Biochemist: The target is a bacterial cyclophilin TM1367-like domain-containing protein.

Target sequence: MSGNKIIIAAADITLEAELNGSETAKQIFDILPVEGRASVWGEEIYFEIPLQLAAESDARAEVNVGELGYWPTGSAFCIFFGPTPVSTGDKPQAYSPVNVFGQVVGDAKQLLAVADQTVVRVMPA

Starting minibinder: KEYLVRLVVNGKEYEAKFSEKELEKLKKSLKKFAEKNGWEFTDEGDELVLTKKNGRKFHFFIEEL

A model of the two together, with the target as the first chain:
């Protein structure tokens, strides 16, 4: 039994993601299921979760398409799938550093279809 | 010079210090993104506003330190 896989559902879209071995990933898994209303920030969606963590030593603002980040500033679950309003190129960029804790399996750009304020649910796979 | 920039979203405030260069980079990035994606960007000097297509907004309040 692996506790490192999750399902992200929004509207009629369902994505699988794999969590990494970070402390952030472990703590997020322990509080699933979670849900919230998507806040659209370019090609990123985020929502607040009931978890207060500090930035990890390897937190970074520039991330890759499909990565999952925890944003300590807003206590938020973030899903990155392309450029954001603060990106300087094609890579996703968070407003401030995030703890990267996972990766979407498959095509994260399906989330382009998710409208602002759509309910996002995250649960163990 | 340093600035305190407070981002307000959904009634919550997030603040950080910006150098003058970092603030100009932020303004340029927000403007470029809005123009490319059909959002609106306004610069009122002590406030920047980024408006999504559905009318919801990100507000950045700027205070010189």
């Amino acid at each position: 039994m692996s506790g490192n896989k999750i399902i992200i559902a929004a509207a009629d879209i369902t994505l699988e993601a794999e969590l990494n071995g970070s402390e952030t990933a472990k703590q997020i898994f322990d509080i699933l299921p979670v849900e919230g209303r998507a806040s659209v920030w370019g090609e990123e969606i985020y929502f607040e979760i009931p978890l207060q963590l500090a930035a990890e030593s390897d937190a970074r603002a520039e991330v890759n398409v499909g990565e999952l980040g925890y944003w300590p500033t807003g206590s938020a679950f973030c899903i990155f799938f392309g450029p954001t309003p603060v990106s300087t190129g094609d890579k996703p960029q968070a407003y401030s550093p995030v703890n990267v804790f996972g990766q979407v399996v498959g095509d994260a750009k399906q989330l382009l279809a998710v409208a602002d304020q759509t309910v996002v649910r995250v649960m163990p796979a | 010079k340093e600035y305190l920039v407070r981002l307000v979203v959904n009634g919550k405030e997030y603040e950080a210090k910006f150098s003058e260069k970092e603030l100009e980079k932020l303004k340029k990035s927000l403007k470029k993104f809005a123009e490319k994606n059909g959002w609106e960007f306004t610069d009122e000097g002590d406030e920047l506003v980024l408006t999504k297509k559905n009318g919801r907004k990100f507000h950045f309040f700027i205070e010189e330190l």

Structural biologist: All the structures and effects here are predicted rather than measured, so real binding may differ.

Biochemist: Binder Leu30, in the helix, rests against target Pro85. Is binding impaired by L30R?

Structural biologist: Yes, predicted binding is severely impaired, and no reliable pose emerges. Arginine's long, positive side chain may fit poorly beside this proline loop. Leu30 stays.

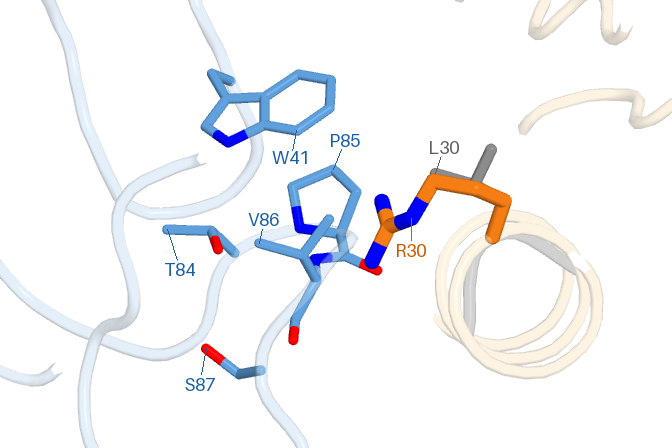
L30R overlaid on the earlier pose near target Pro85 and Val86, with the old side chain gray, the new one orange and target residues blue. Throughout, dashed lines are the polar contacts of just the one model drawn; the text follows the consensus of the predictions, so the two can differ.

Biochemist: Binder Phe33, also helical, touches target Gly42, Thr84 and Pro85. Does F33Y make a worse binder than the starting design?

Structural biologist: No, it is predicted to bind better, and is kept. Tyr33 lies along target Pro83, Thr84 and Pro85. Binder Leu7 and Val9 reach target Trp41, and the binder's Val5 backbone hydrogen-bonds to target Tyr95, while binder Lys52 releases target Val40 and Asp116. The added hydroxyl may favor a shifted seating.

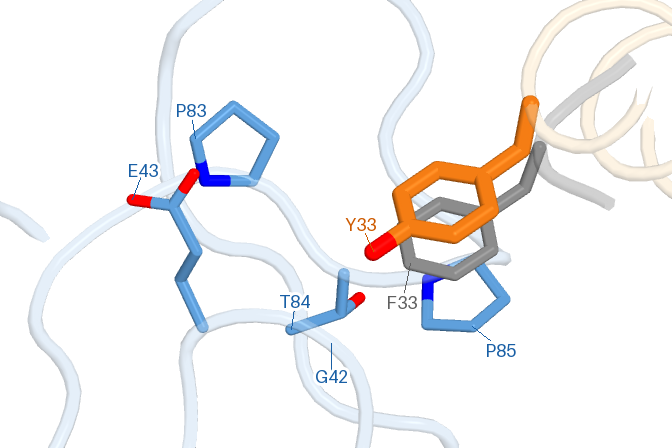
F33Y beside target Gly42, Pro83, Thr84 and Pro85.

Biochemist: Binder Leu30 touches target Pro85, and the binder's strand residue Phe60 meets target Trp41 and Tyr95. Is L30E+F60Q enhancing, neutral or detrimental for affinity?

Structural biologist: Strongly detrimental in the prediction, so it is dropped. The binder has no dependable placement. Making both hydrophobic residues polar may cost too much packing here.

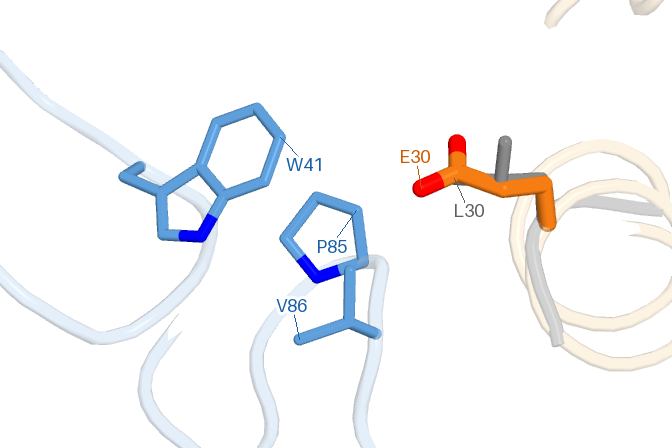
L30E overlaid on the earlier pose near target Trp41, Pro85 and Val86.

Biochemist: Lys27, in the binder's helix, has no consistent target contact. Does K27R impair binding?

Structural biologist: Yes, the expected loss is large, and Lys27 stays. The pose becomes uncertain although the charge is preserved. The contacts don't explain it.

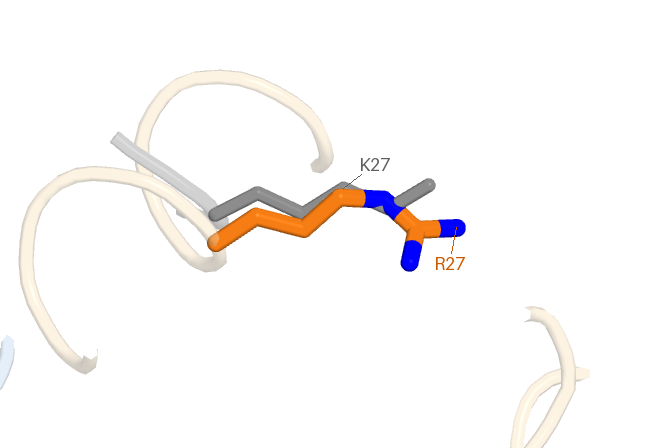
K27R, with no target residue close enough to show.

Biochemist: The binder's helical Ser29 touches target Val86, and its Phe60 meets target Trp41 and Tyr95. Is S29A+F60Q worse than the best design so far?

Structural biologist: Yes, modelled binding is far worse, with no trustworthy pose, and neither swap is kept. This version may depend on Phe60's aromatic packing, though the effects can't be separated.

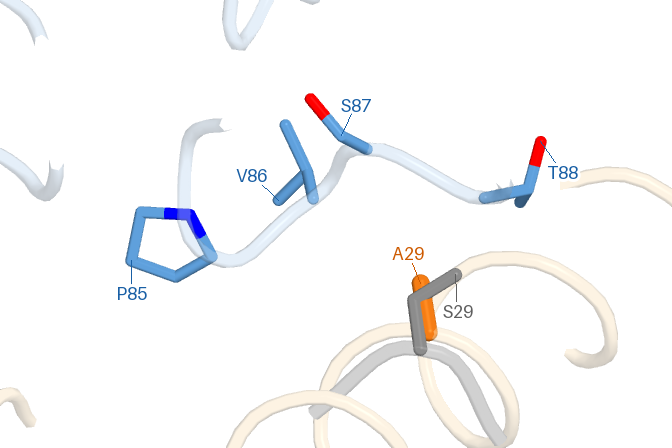
S29A beside target Pro85, Val86 and Ser87.

Biochemist: In the binder's strands, Glu2 has no steady partner and Ala16 touches target Tyr95. How would you classify E2N+A16V?

Structural biologist: Strongly enhancing for predicted affinity, and both carry forward. Asn2 still makes no lasting contact, while Val16 covers target Tyr95 and Ser96. Valine plausibly fills spare room, but Asn2 could contribute too.

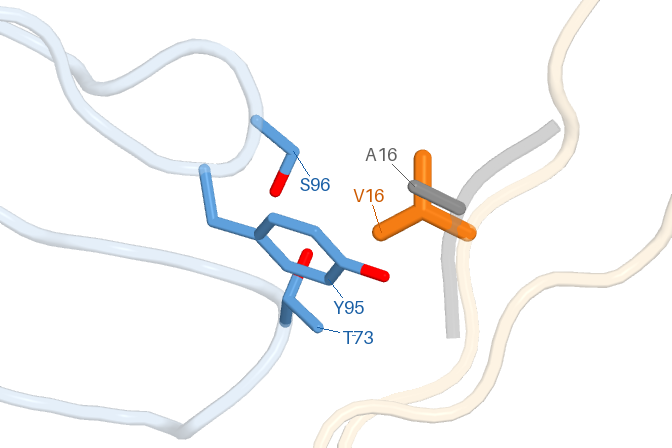
A16V near target Thr73, Tyr95 and Ser96.

Biochemist: Binder Tyr33 lies along target Pro83, Thr84 and Pro85. Is binding impaired by the reversal Y33F?

Structural biologist: Yes, heavily, by prediction, so Tyr33 stays. Phe33 trades target Pro83 for Gly42, and binder Lys52 and Asn54 engage target Asp116. However, binder Leu7 and Val9 leave target Trp41, and binder Val5 loses its backbone hydrogen bond. The hydroxyl seems to support a seating worth more than those polar contacts.

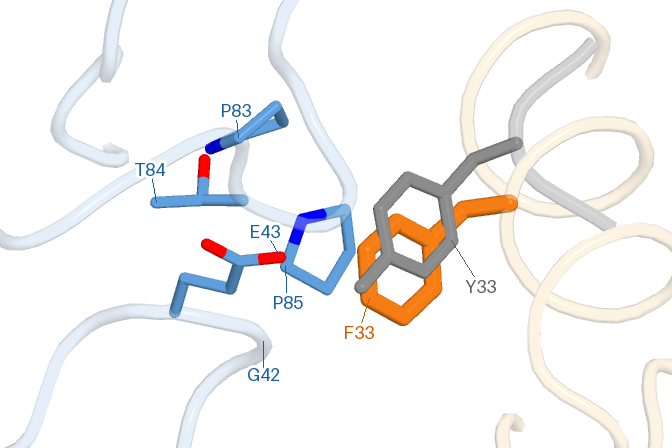
Y33F beside target Gly42, Pro83, Thr84 and Pro85.

Biochemist: On the binder's strands, Phe18 touches target Tyr95 and Phe58 touches target Trp41. Does F18M+F58I bind worse than the best design so far?

Structural biologist: Yes, it is expected to bind worse, and is set aside. Both replacements keep their partners, though binder Tyr33 loses target Pro83. Flat rings may suit these target aromatics better than aliphatic chains do.

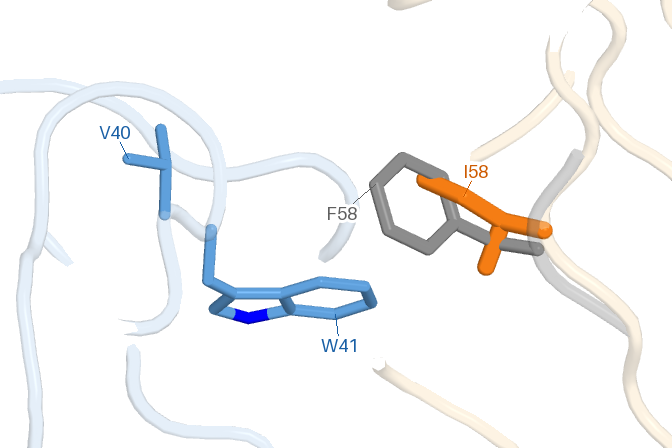
F58I next to target Val40 and Trp41.

Biochemist: Also on the binder's strands, Val9 contacts target Trp41 and Glu15 grazes target Thr73. Is V9P+E15R enhancing, neutral or detrimental?

Structural biologist: Highly detrimental to computed affinity, so it is discarded. No convincing complex emerges. Proline lacks a backbone amide hydrogen and may disrupt the strand, although the charge reversal could also matter.

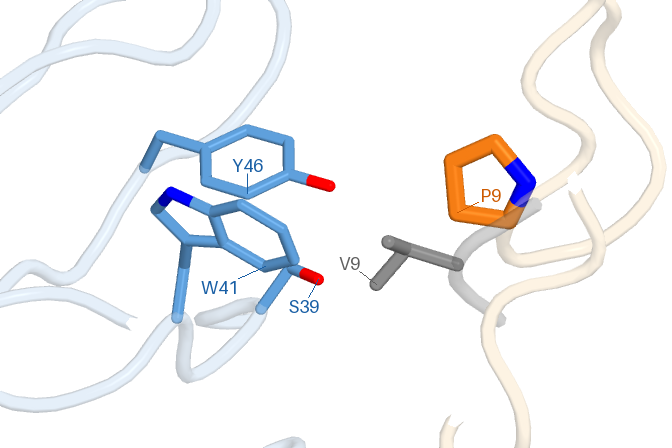
V9P near target Ser39, Trp41 and Tyr46.

Biochemist: Binder Ser29 still touches target Val86, and binder Phe60 target Trp41 and Tyr95. Does S29A+F60Q impair binding now?

Structural biologist: Not at all; predicted binding is enhanced, and both swaps are adopted. Ala29 keeps target Val86, while Gln60 leaves target Trp41 but touches and hydrogen-bonds to Tyr95. That tyrosine gains binder Leu26 and loses its bond to binder Val5. Only E2N+A16V distinguishes this from the earlier attempt, so perhaps Val16's packing makes the Phe60 ring dispensable.

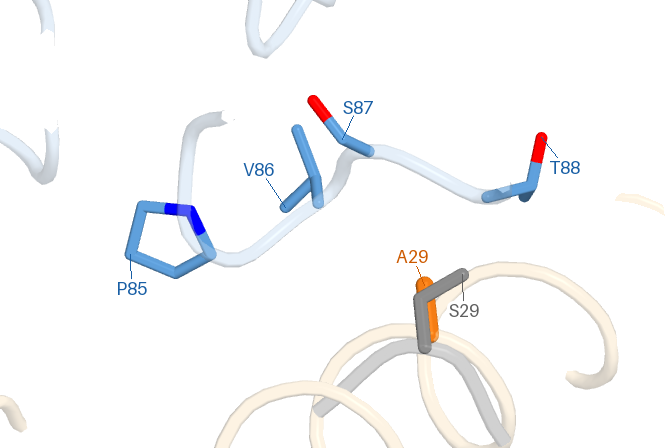
S29A alongside target Val86, Ser87 and Thr88.

Biochemist: Binder Leu30 still sits on target Pro85. Is L30E alone worse than the best design so far?

Structural biologist: Yes, far worse in modelled binding, so it isn't kept. Glu30 meets target Val86 instead. Binder Trp39 picks up target Pro85 and binder Phe58 reaches target Tyr95, but packing is lost between binder Leu7 and target Trp41, and between binder Gln60 and target Tyr95. In this setting, the carboxylate may unsettle the wider interface.

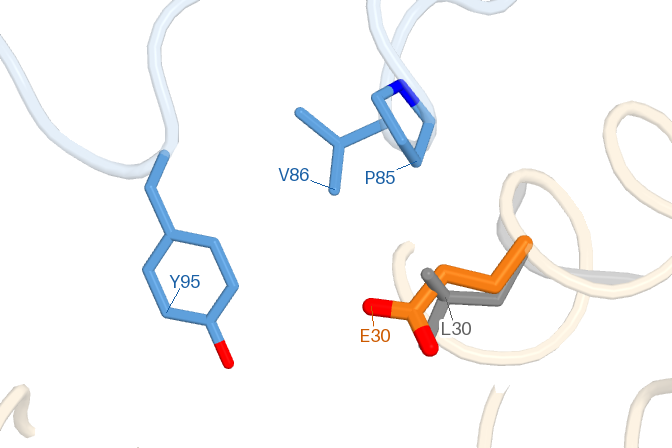
L30E near target Pro85, Val86 and Tyr95.

Biochemist: The binder's loop residue Asn10 hydrogen-bonds to target Ser39, Asp116 and Gln117, and its helical Leu26 touches target Val86 and Tyr95. How does N10R+L26I classify?

Structural biologist: As very detrimental to predicted affinity, and it is rejected. Arg10 keeps the bond to target Ser39 and forms a salt bridge with Asp116, but Ile26 misses target Tyr95. Binder Leu7 also moves from target Trp41 to Trp71. The salt bridge apparently can't offset the altered packing.

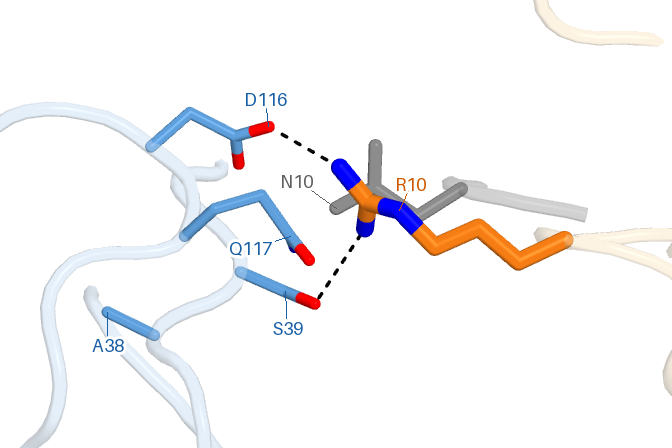
N10R beside target Ser39, Asp116 and Gln117.

Biochemist: Tyr14, on a binder strand, covers target Trp71, Thr73 and Gly74. Is binding impaired by Y14V?

Structural biologist: Yes, computed binding falls sharply, and Tyr14 stays. Val14 reaches only target Thr73, and binder Leu7 loses target Trp41. Valine is probably too short to span this patch.

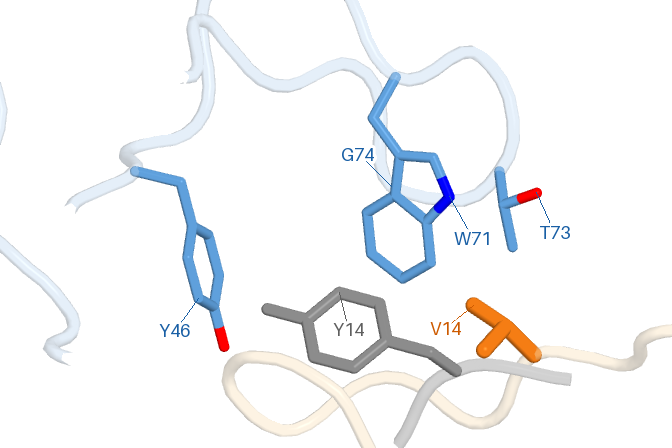
Y14V against target Trp71, Thr73 and Gly74.

Biochemist: Binder Val16 touches target Tyr95 and Ser96, and binder Phe18 shares that tyrosine. Does V16N+F18W bind worse than the best design so far?

Structural biologist: Yes, it is predicted to bind much worse, and is dropped. No credible pose remains. A polar asparagine, a bulkier ring or both may spoil the fit around target Tyr95.

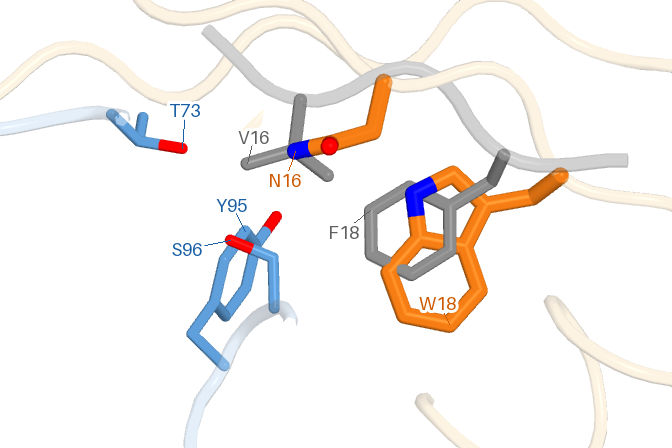
V16N+F18W near target Thr73, Tyr95 and Ser96.

Biochemist: The binder's strand residue Leu7 bridges target Trp41 and Tyr95, and binder Phe18 meets the latter. Is L7W+F18H enhancing, neutral or detrimental?

Structural biologist: Detrimental, by a wide predicted margin, so neither is retained. The binder's placement is unresolved. Tryptophan may crowd the site, while histidine offers less hydrophobic surface.

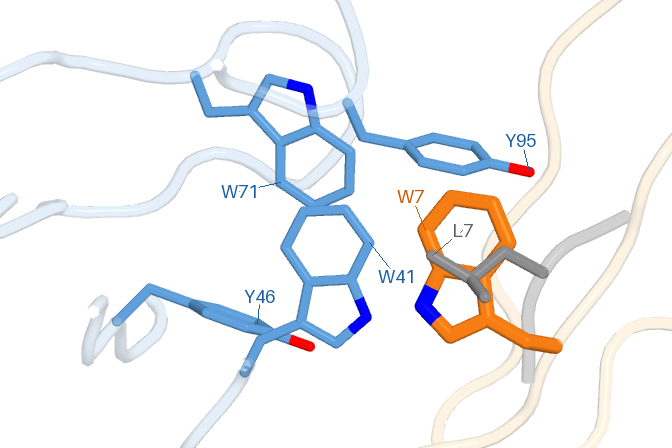
L7W among target Trp41, Tyr46, Trp71 and Tyr95.

Biochemist: Binder Leu30 contacts target Pro85, and the binder's strand residue Arg56 forms a salt bridge with target Asp116. Does L30E+R56V impair binding?

Structural biologist: No, expected binding improves, and both carry forward. Glu30 touches target Val86, binder Trp39 reaches target Pro85, and Val56 has no regular partner. Since L30E alone fares badly on the same design, R56V makes the difference when Glu30 is present. Valine may stabilize its strand, and binder Leu7 keeps target Trp41 this time, but the contacts don't establish a cause.

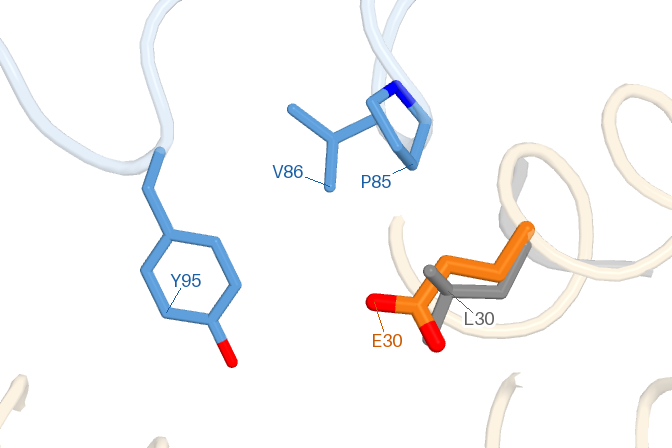
L30E beside target Pro85, Val86 and Tyr95.

Biochemist: Binder Asn10 now hydrogen-bonds to target Ser39 and Asp116, and binder Leu26 touches target Val86 and Tyr95. Is N10R+L26I worse than the best design so far?

Structural biologist: Yes, predicted binding is again far worse, and the variant is dropped. Arg10 pairs with target Asp116, but Ile26 loses target Tyr95, binder Leu7 loses target Trp41, and binder Tyr33 loses target Pro83. Packing again seems to outweigh the salt bridge.

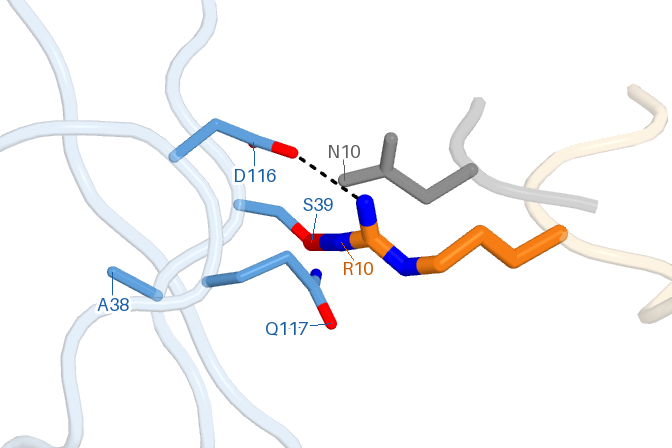
N10R near target Ala38, Ser39, Asp116 and Gln117.

Biochemist: Which design is best overall?

Structural biologist: The one carrying E2N+A16V+S29A+L30E+F33Y+R56V+F60Q. It is predicted to bind far better than the start, with a confidently modelled interface.

Its sequence: KNYLVRLVVNGKEYEVKFSEKELEKLKKAEKKYAEKNGWEFTDEGDELVLTKKNGVKFHQFIEEL

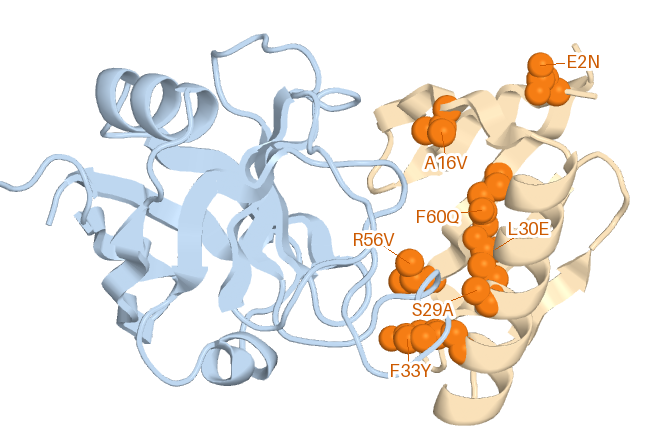
The final complex, with the target pale blue, the binder pale orange and side chains that differ from the start as orange spheres.

Biochemist: What does this target want from a binder?

Structural biologist: The predictions favor well-fitted hydrophobic cover on target Trp41 and Tyr95. Binder Leu7 bridges them, with binder Val9 and Phe58 on the tryptophan and binder Val16, Phe18 and Leu26 on the tyrosine. They also favor tyrosines at binder position 14, spanning target Trp71, Thr73 and Gly74, and at 33, along target Pro83 to Pro85.

Neutral amides supply the hydrogen bonds, from binder Asn10 to target Ser39 and Asp116, and from binder Gln60 to target Tyr95. Context matters, though: S29A+F60Q is favored only after E2N+A16V, and binder Glu30, beside target Val86, only with R56V.

The predictions argue against shrinking binder Tyr14, removing Tyr33's hydroxyl, or putting arginine at binder position 27 or 30. Paired swaps suggest, less certainly, avoiding proline in a contacting strand, oversized rings around target Tyr95, and salt bridges to target Asp116 that come at the expense of packing on Trp41.